Biochemist: What are the two sequences?

Structural biologist: The target, a helix-turn-helix domain-containing protein from Blautia, is: MAKYKAQITEMDIEIIKKMAANDMNVTQTALGLNYHRNTVVYHLEKIERITGHNPYSFYGLVELISKFG

The starting antibody Fv, numbered sequentially along each chain, is: VH: EVKLEESGGGLVQAGGSMKLSCVASGFTFSKHAFNWVRQSPEKGLEWVAEIFSKRNKYATHYAESVKGRFSISRDDSRSTVYLQMNNLRAEDTGIYYCTRVSTVTPSTMDYWGQGTSVTVSS VL: DIVLTQSPASLAVSPGQRATISCRPSESVTELGVNFLNWFQQKPGQPPKLLIYAGSKLESGVPARFTGSGSGTDFSLNIHPMEEDDIAMYFCQQGVSTSYTFGGGTKLEIK

Biochemist: And the site?

Structural biologist: It spans helical target residues, including Arg37, Asn38, Val41, Tyr42, Glu45, Glu48 and Arg49, and loop residues such as Tyr35, His36 and Tyr56. All structures and binding effects here are computational predictions, not measurements. Antibody residues are labelled heavy-chain or light-chain.

Biochemist: What does heavy-chain T103F, in CDR-H3, do?

Structural biologist: It gives a predicted loss. The threonine grazes target Glu45 and Arg49, and the ring only Glu45. Despite a new backbone hydrogen bond from heavy-chain Val104 to target Arg49, these charged surroundings may suit a hydrophobic ring poorly.

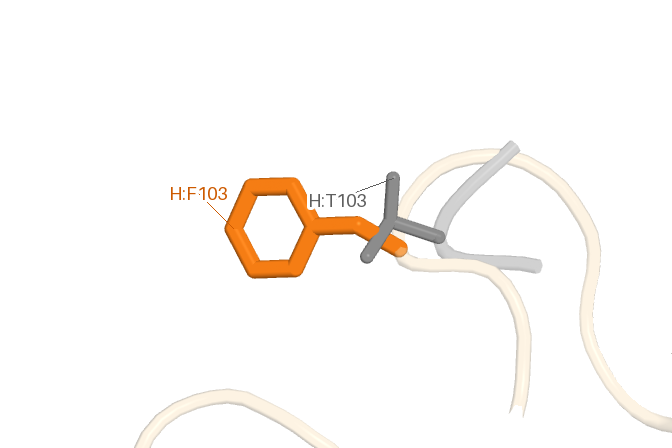
Heavy-chain T103F, with no target residue near enough to draw; close-ups show old side chains gray, new ones orange and target residues blue. Here and below, any dashes link polar atoms that lie close in one sampled model; the text follows the consensus of the predictions, so the two can differ.

Biochemist: And light-chain Y100F, in CDR-L3?

Structural biologist: That is predicted to destabilize the complex. Removing the hydroxyl removes a hydrogen bond to target Asn38, probably leaving that polar side chain less well satisfied.

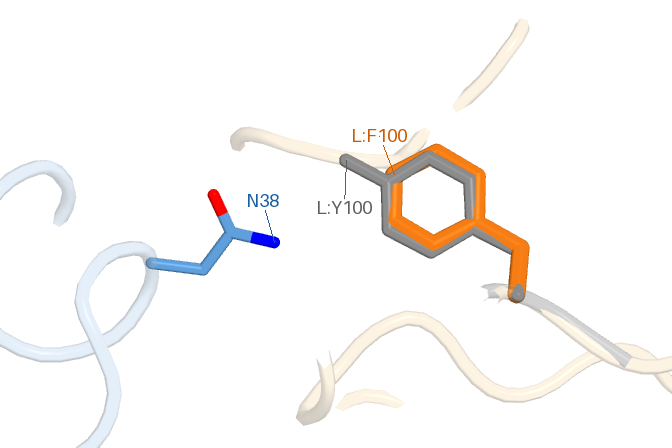
Light-chain Y100F with target Asn38.

Biochemist: What about light-chain T98D, in the same loop?

Structural biologist: A predicted gain makes it the running best. The threonine has no consistent target contact, while aspartate just reaches target Arg37. Opposite charges plausibly help even at that range.

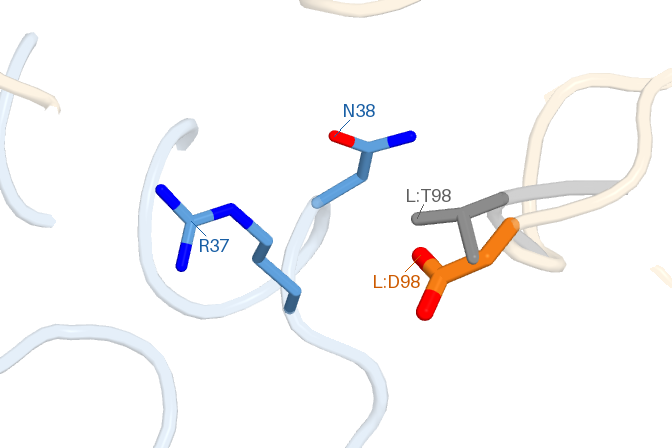
Light-chain T98D with target Arg37 and Asn38.

Biochemist: How does heavy-chain N56F/T103Y/P106S with light-chain E31N fare?

Structural biologist: The predicted loss is large, and the complex cannot be modelled reliably. In the running best, heavy-chain Pro106 rests against target Asn38, Val41 and Tyr42, and light-chain Glu31 hydrogen-bonds to target His36 and Thr39. Replacing either could be costly, but no substitution can be singled out.

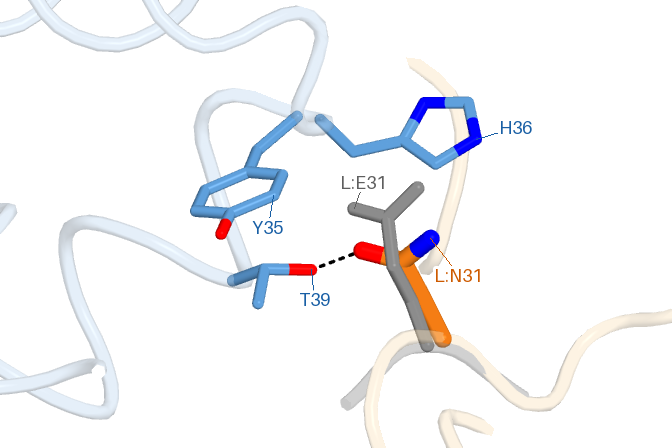
Light-chain E31N with target Tyr35, His36 and Thr39.

Biochemist: And heavy-chain F52W/S107L with light-chain L32I/V96I?

Structural biologist: This candidate is predicted to destabilize the complex. Heavy-chain Trp52 and Leu107 both reach target Val41, and light-chain Ile32 adds a backbone hydrogen bond to target His43. However, heavy-chain Pro106 leaves target Asn38 and Val41, so the added bulk may displace existing packing.

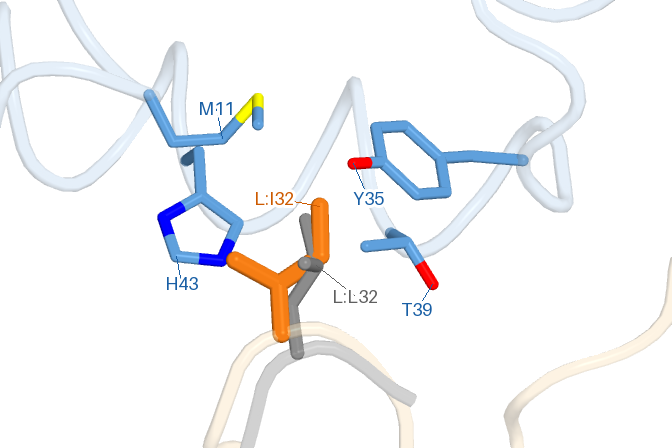
Light-chain L32I with target Met11, Tyr35, Thr39 and His43.

Biochemist: What about heavy-chain S107Y, in CDR-H3?

Structural biologist: It brings a predicted loss. Serine skims target Asn38, and tyrosine only skims Asn38 and Tyr42. Heavy-chain Pro106 loses its packing against target Asn38, suggesting crowding.

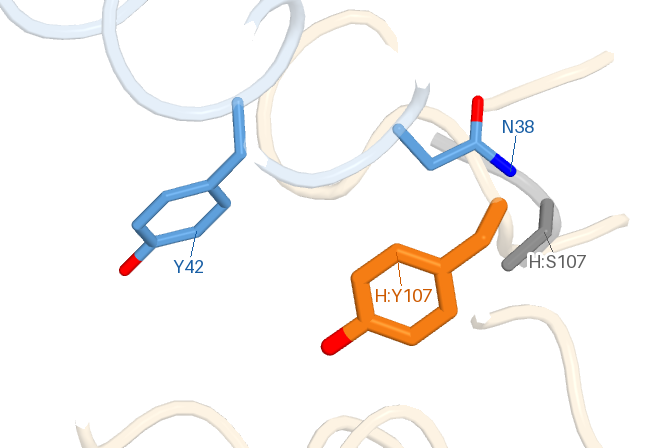
Heavy-chain S107Y with target Asn38 and Tyr42.

Biochemist: And heavy-chain N56L, in CDR-H2?

Structural biologist: It is predicted to stabilize the complex and joins light-chain Asp98 in the running best. Asparagine only brushes the target, whereas leucine settles against target Val26 and Tyr56. A nonpolar side chain probably matches that hydrophobic patch better.

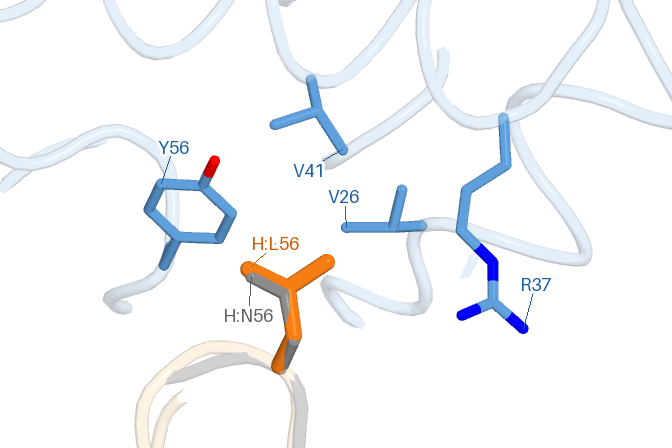
Heavy-chain N56L with target Val26, Arg37, Val41 and Tyr56.

Biochemist: What follows from heavy-chain R55Y/L56I/A59G with light-chain V34I?

Structural biologist: A large predicted loss. Heavy-chain Tyr55 still meets target Tyr56 but lacks the arginine's salt bridges to target Glu45 and Glu48. Heavy-chain Ile56 also trades target Val26 for Val41. The missing charge is a likely cause, though it isn't isolated here.

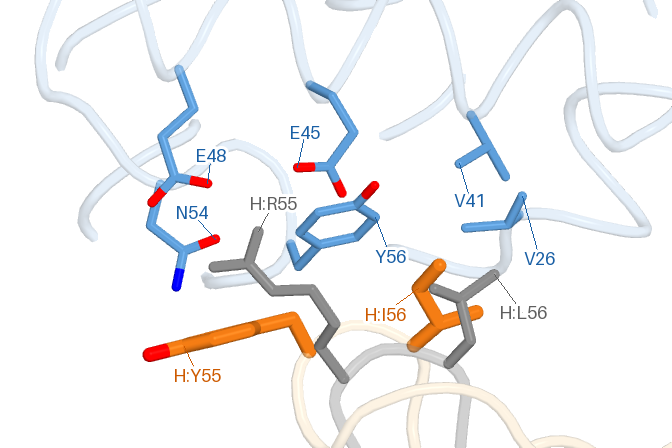
Heavy-chain R55Y/L56I with target Val26, Val41, Glu45, Glu48, Asn54 and Tyr56.

Biochemist: And heavy-chain R55Q/P106A with light-chain F36L/V96I?

Structural biologist: They are predicted to destabilize the complex greatly, and no dependable binding geometry emerges. The salt-bridging arginine and the proline are both replaced, as is light-chain Phe36, which lay against target Asn38 and Thr39. Their effects cannot be separated.

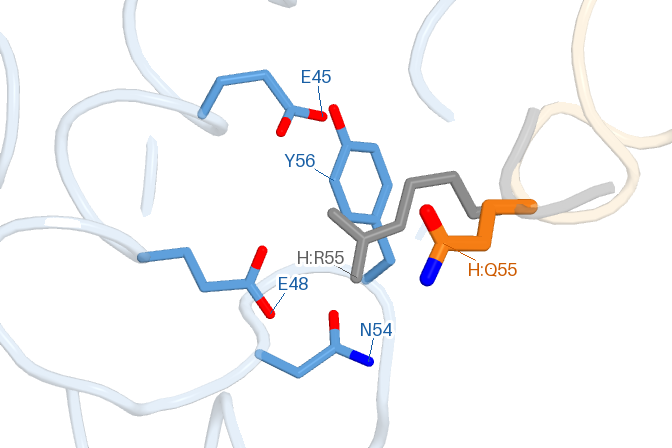
Heavy-chain R55Q, laid onto the earlier design's pose, with target Glu45, Glu48, Asn54 and Tyr56.

Biochemist: How about heavy-chain F52V/S107P with light-chain K57M/Y100F?

Structural biologist: This candidate shows a large predicted loss. Heavy-chain Val52 gives up the ring's contact with target Arg37, and light-chain Phe100 cannot hydrogen-bond to target Asn38. Heavy-chain Pro107 takes over target Asn38 and Val41 from heavy-chain Pro106. New polar contacts elsewhere apparently don't compensate.

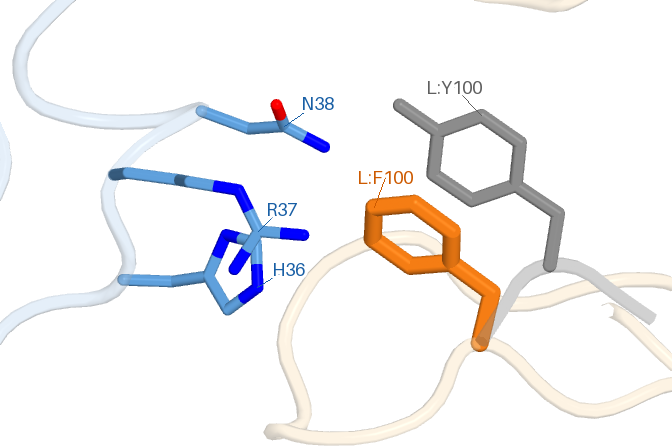
Light-chain Y100F with target His36, Arg37 and Asn38.

Biochemist: What does heavy-chain A33Y, in CDR-H1, do?

Structural biologist: It is predicted to destabilize the complex. Alanine has no regular target contact, while tyrosine meets target Val41 and hydrogen-bonds to Glu45. The contacts don't explain this result.

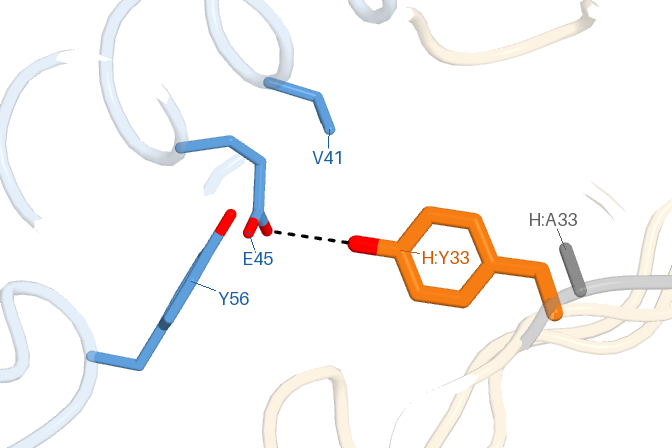
Heavy-chain A33Y with target Val41, Glu45 and Tyr56.

Biochemist: And heavy-chain S107L alone?

Structural biologist: The predicted loss is large. Leucine covers target Asn38, Val41 and Tyr42, but heavy-chain Pro106 loses the first two, and heavy-chain Leu56 loses target Val26. Every larger residue tried here disturbs the neighboring proline, which suggests limited room.

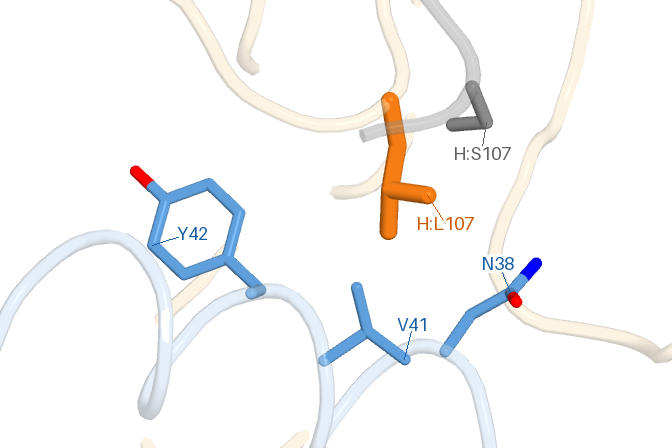
Heavy-chain S107L, with the old binder laid onto the new pose, and target Asn38, Val41 and Tyr42.

Biochemist: What about heavy-chain F52R/V104D with light-chain L32A/V96I?

Structural biologist: Together they give a predicted gain, and all four enter the running best. Heavy-chain Asp104 forms a salt bridge with target Arg49, which valine only grazed. Heavy-chain Arg52 exchanges packing against target Arg37 for a hydrogen bond to Asn38. Light-chain Ala32 keeps target Met11 and Tyr35, loses Thr39 and gains a backbone hydrogen bond to His43. Light-chain Ile96 stays against target His36. Better polar pairing may explain it, but the credit belongs to the set.

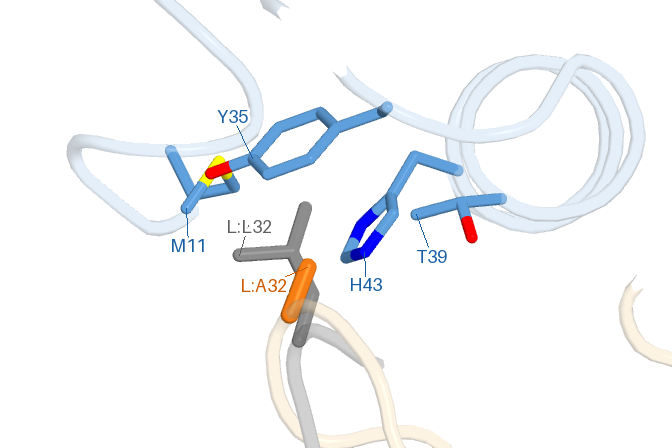
Light-chain L32A with target Met11, Tyr35, Thr39 and His43.

Biochemist: And heavy-chain R55E, in CDR-H2?

Structural biologist: It is predicted to destabilize the complex sharply. Contacts with target Asn54 and Tyr56 persist, but a negative charge now faces target Glu45 and Glu48. Repulsion presumably replaces the salt bridges, consistent with the poor results of both candidates that neutralized this position.

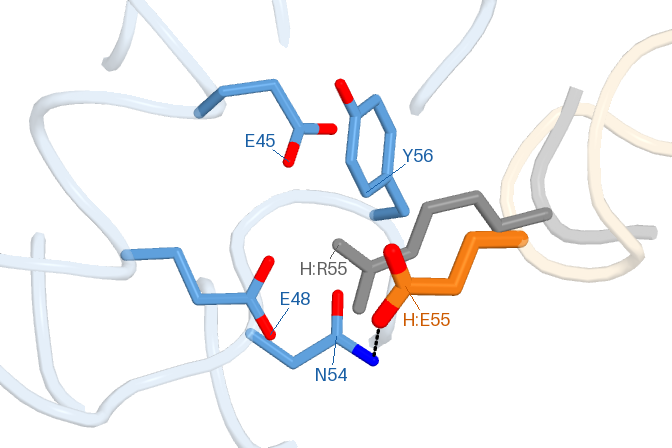
Heavy-chain R55E with target Glu45, Glu48, Asn54 and Tyr56.

Biochemist: What about light-chain Y100T?

Structural biologist: Predicted binding is essentially unchanged, so the running best keeps tyrosine. Threonine loses the hydrogen bond to target Asn38, but heavy-chain Ser107 supplies one. That compensation may explain why threonine is tolerated when phenylalanine was not, although the surrounding design also differs.

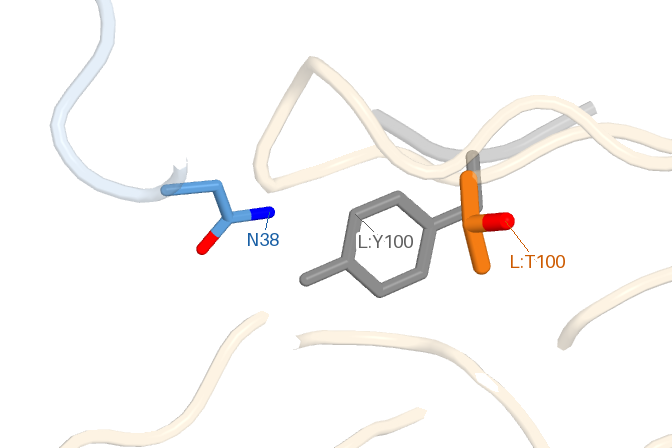
Light-chain Y100T with target Asn38.

Biochemist: Which design is best overall?

Structural biologist: The one with heavy-chain F52R/N56L/V104D and light-chain L32A/V96I/T98D. It shows a large predicted gain over the start, with a confidently modelled interface in which light-chain Asp98 forms a salt bridge with target Arg37.

Its sequence is: VH: EVKLEESGGGLVQAGGSMKLSCVASGFTFSKHAFNWVRQSPEKGLEWVAEIRSKRLKYATHYAESVKGRFSISRDDSRSTVYLQMNNLRAEDTGIYYCTRVSTDTPSTMDYWGQGTSVTVSS VL: DIVLTQSPASLAVSPGQRATISCRPSESVTEAGVNFLNWFQQKPGQPPKLLIYAGSKLESGVPARFTGSGSGTDFSLNIHPMEEDDIAMYFCQQGISDSYTFGGGTKLEIK

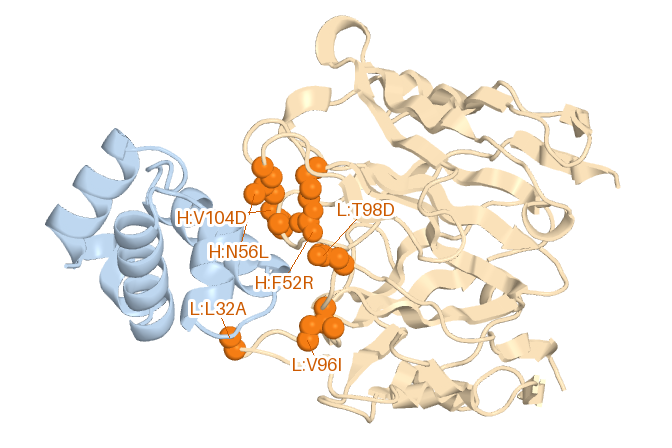
The whole final complex, with the target pale blue, the binder pale orange and side chains that differ from the start as orange spheres.

Biochemist: So what does this target want from a binder?

Structural biologist: The predictions favor complementary charges: heavy-chain Arg55 against target Glu45 and Glu48, light-chain Asp98 by target Arg37 and, less certainly, heavy-chain Asp104 by target Arg49. They favor nonpolar packing from heavy-chain Leu56 against target Val26, Val41 and Tyr56, and from heavy-chain Pro106 against target Val41 and Tyr42.

The best model also gives target Asn38 hydrogen-bond partners in heavy-chain Arg52, light-chain Tyr100 and the light-chain Gly95 backbone, while light-chain Glu31 holds target His36 and Thr39.

The predictions disfavor removing the positive charge at heavy-chain 55, enlarging heavy-chain Ser107, and placing aromatic rings at heavy-chain 33 or 103, even when the bigger side chain touches more of the target.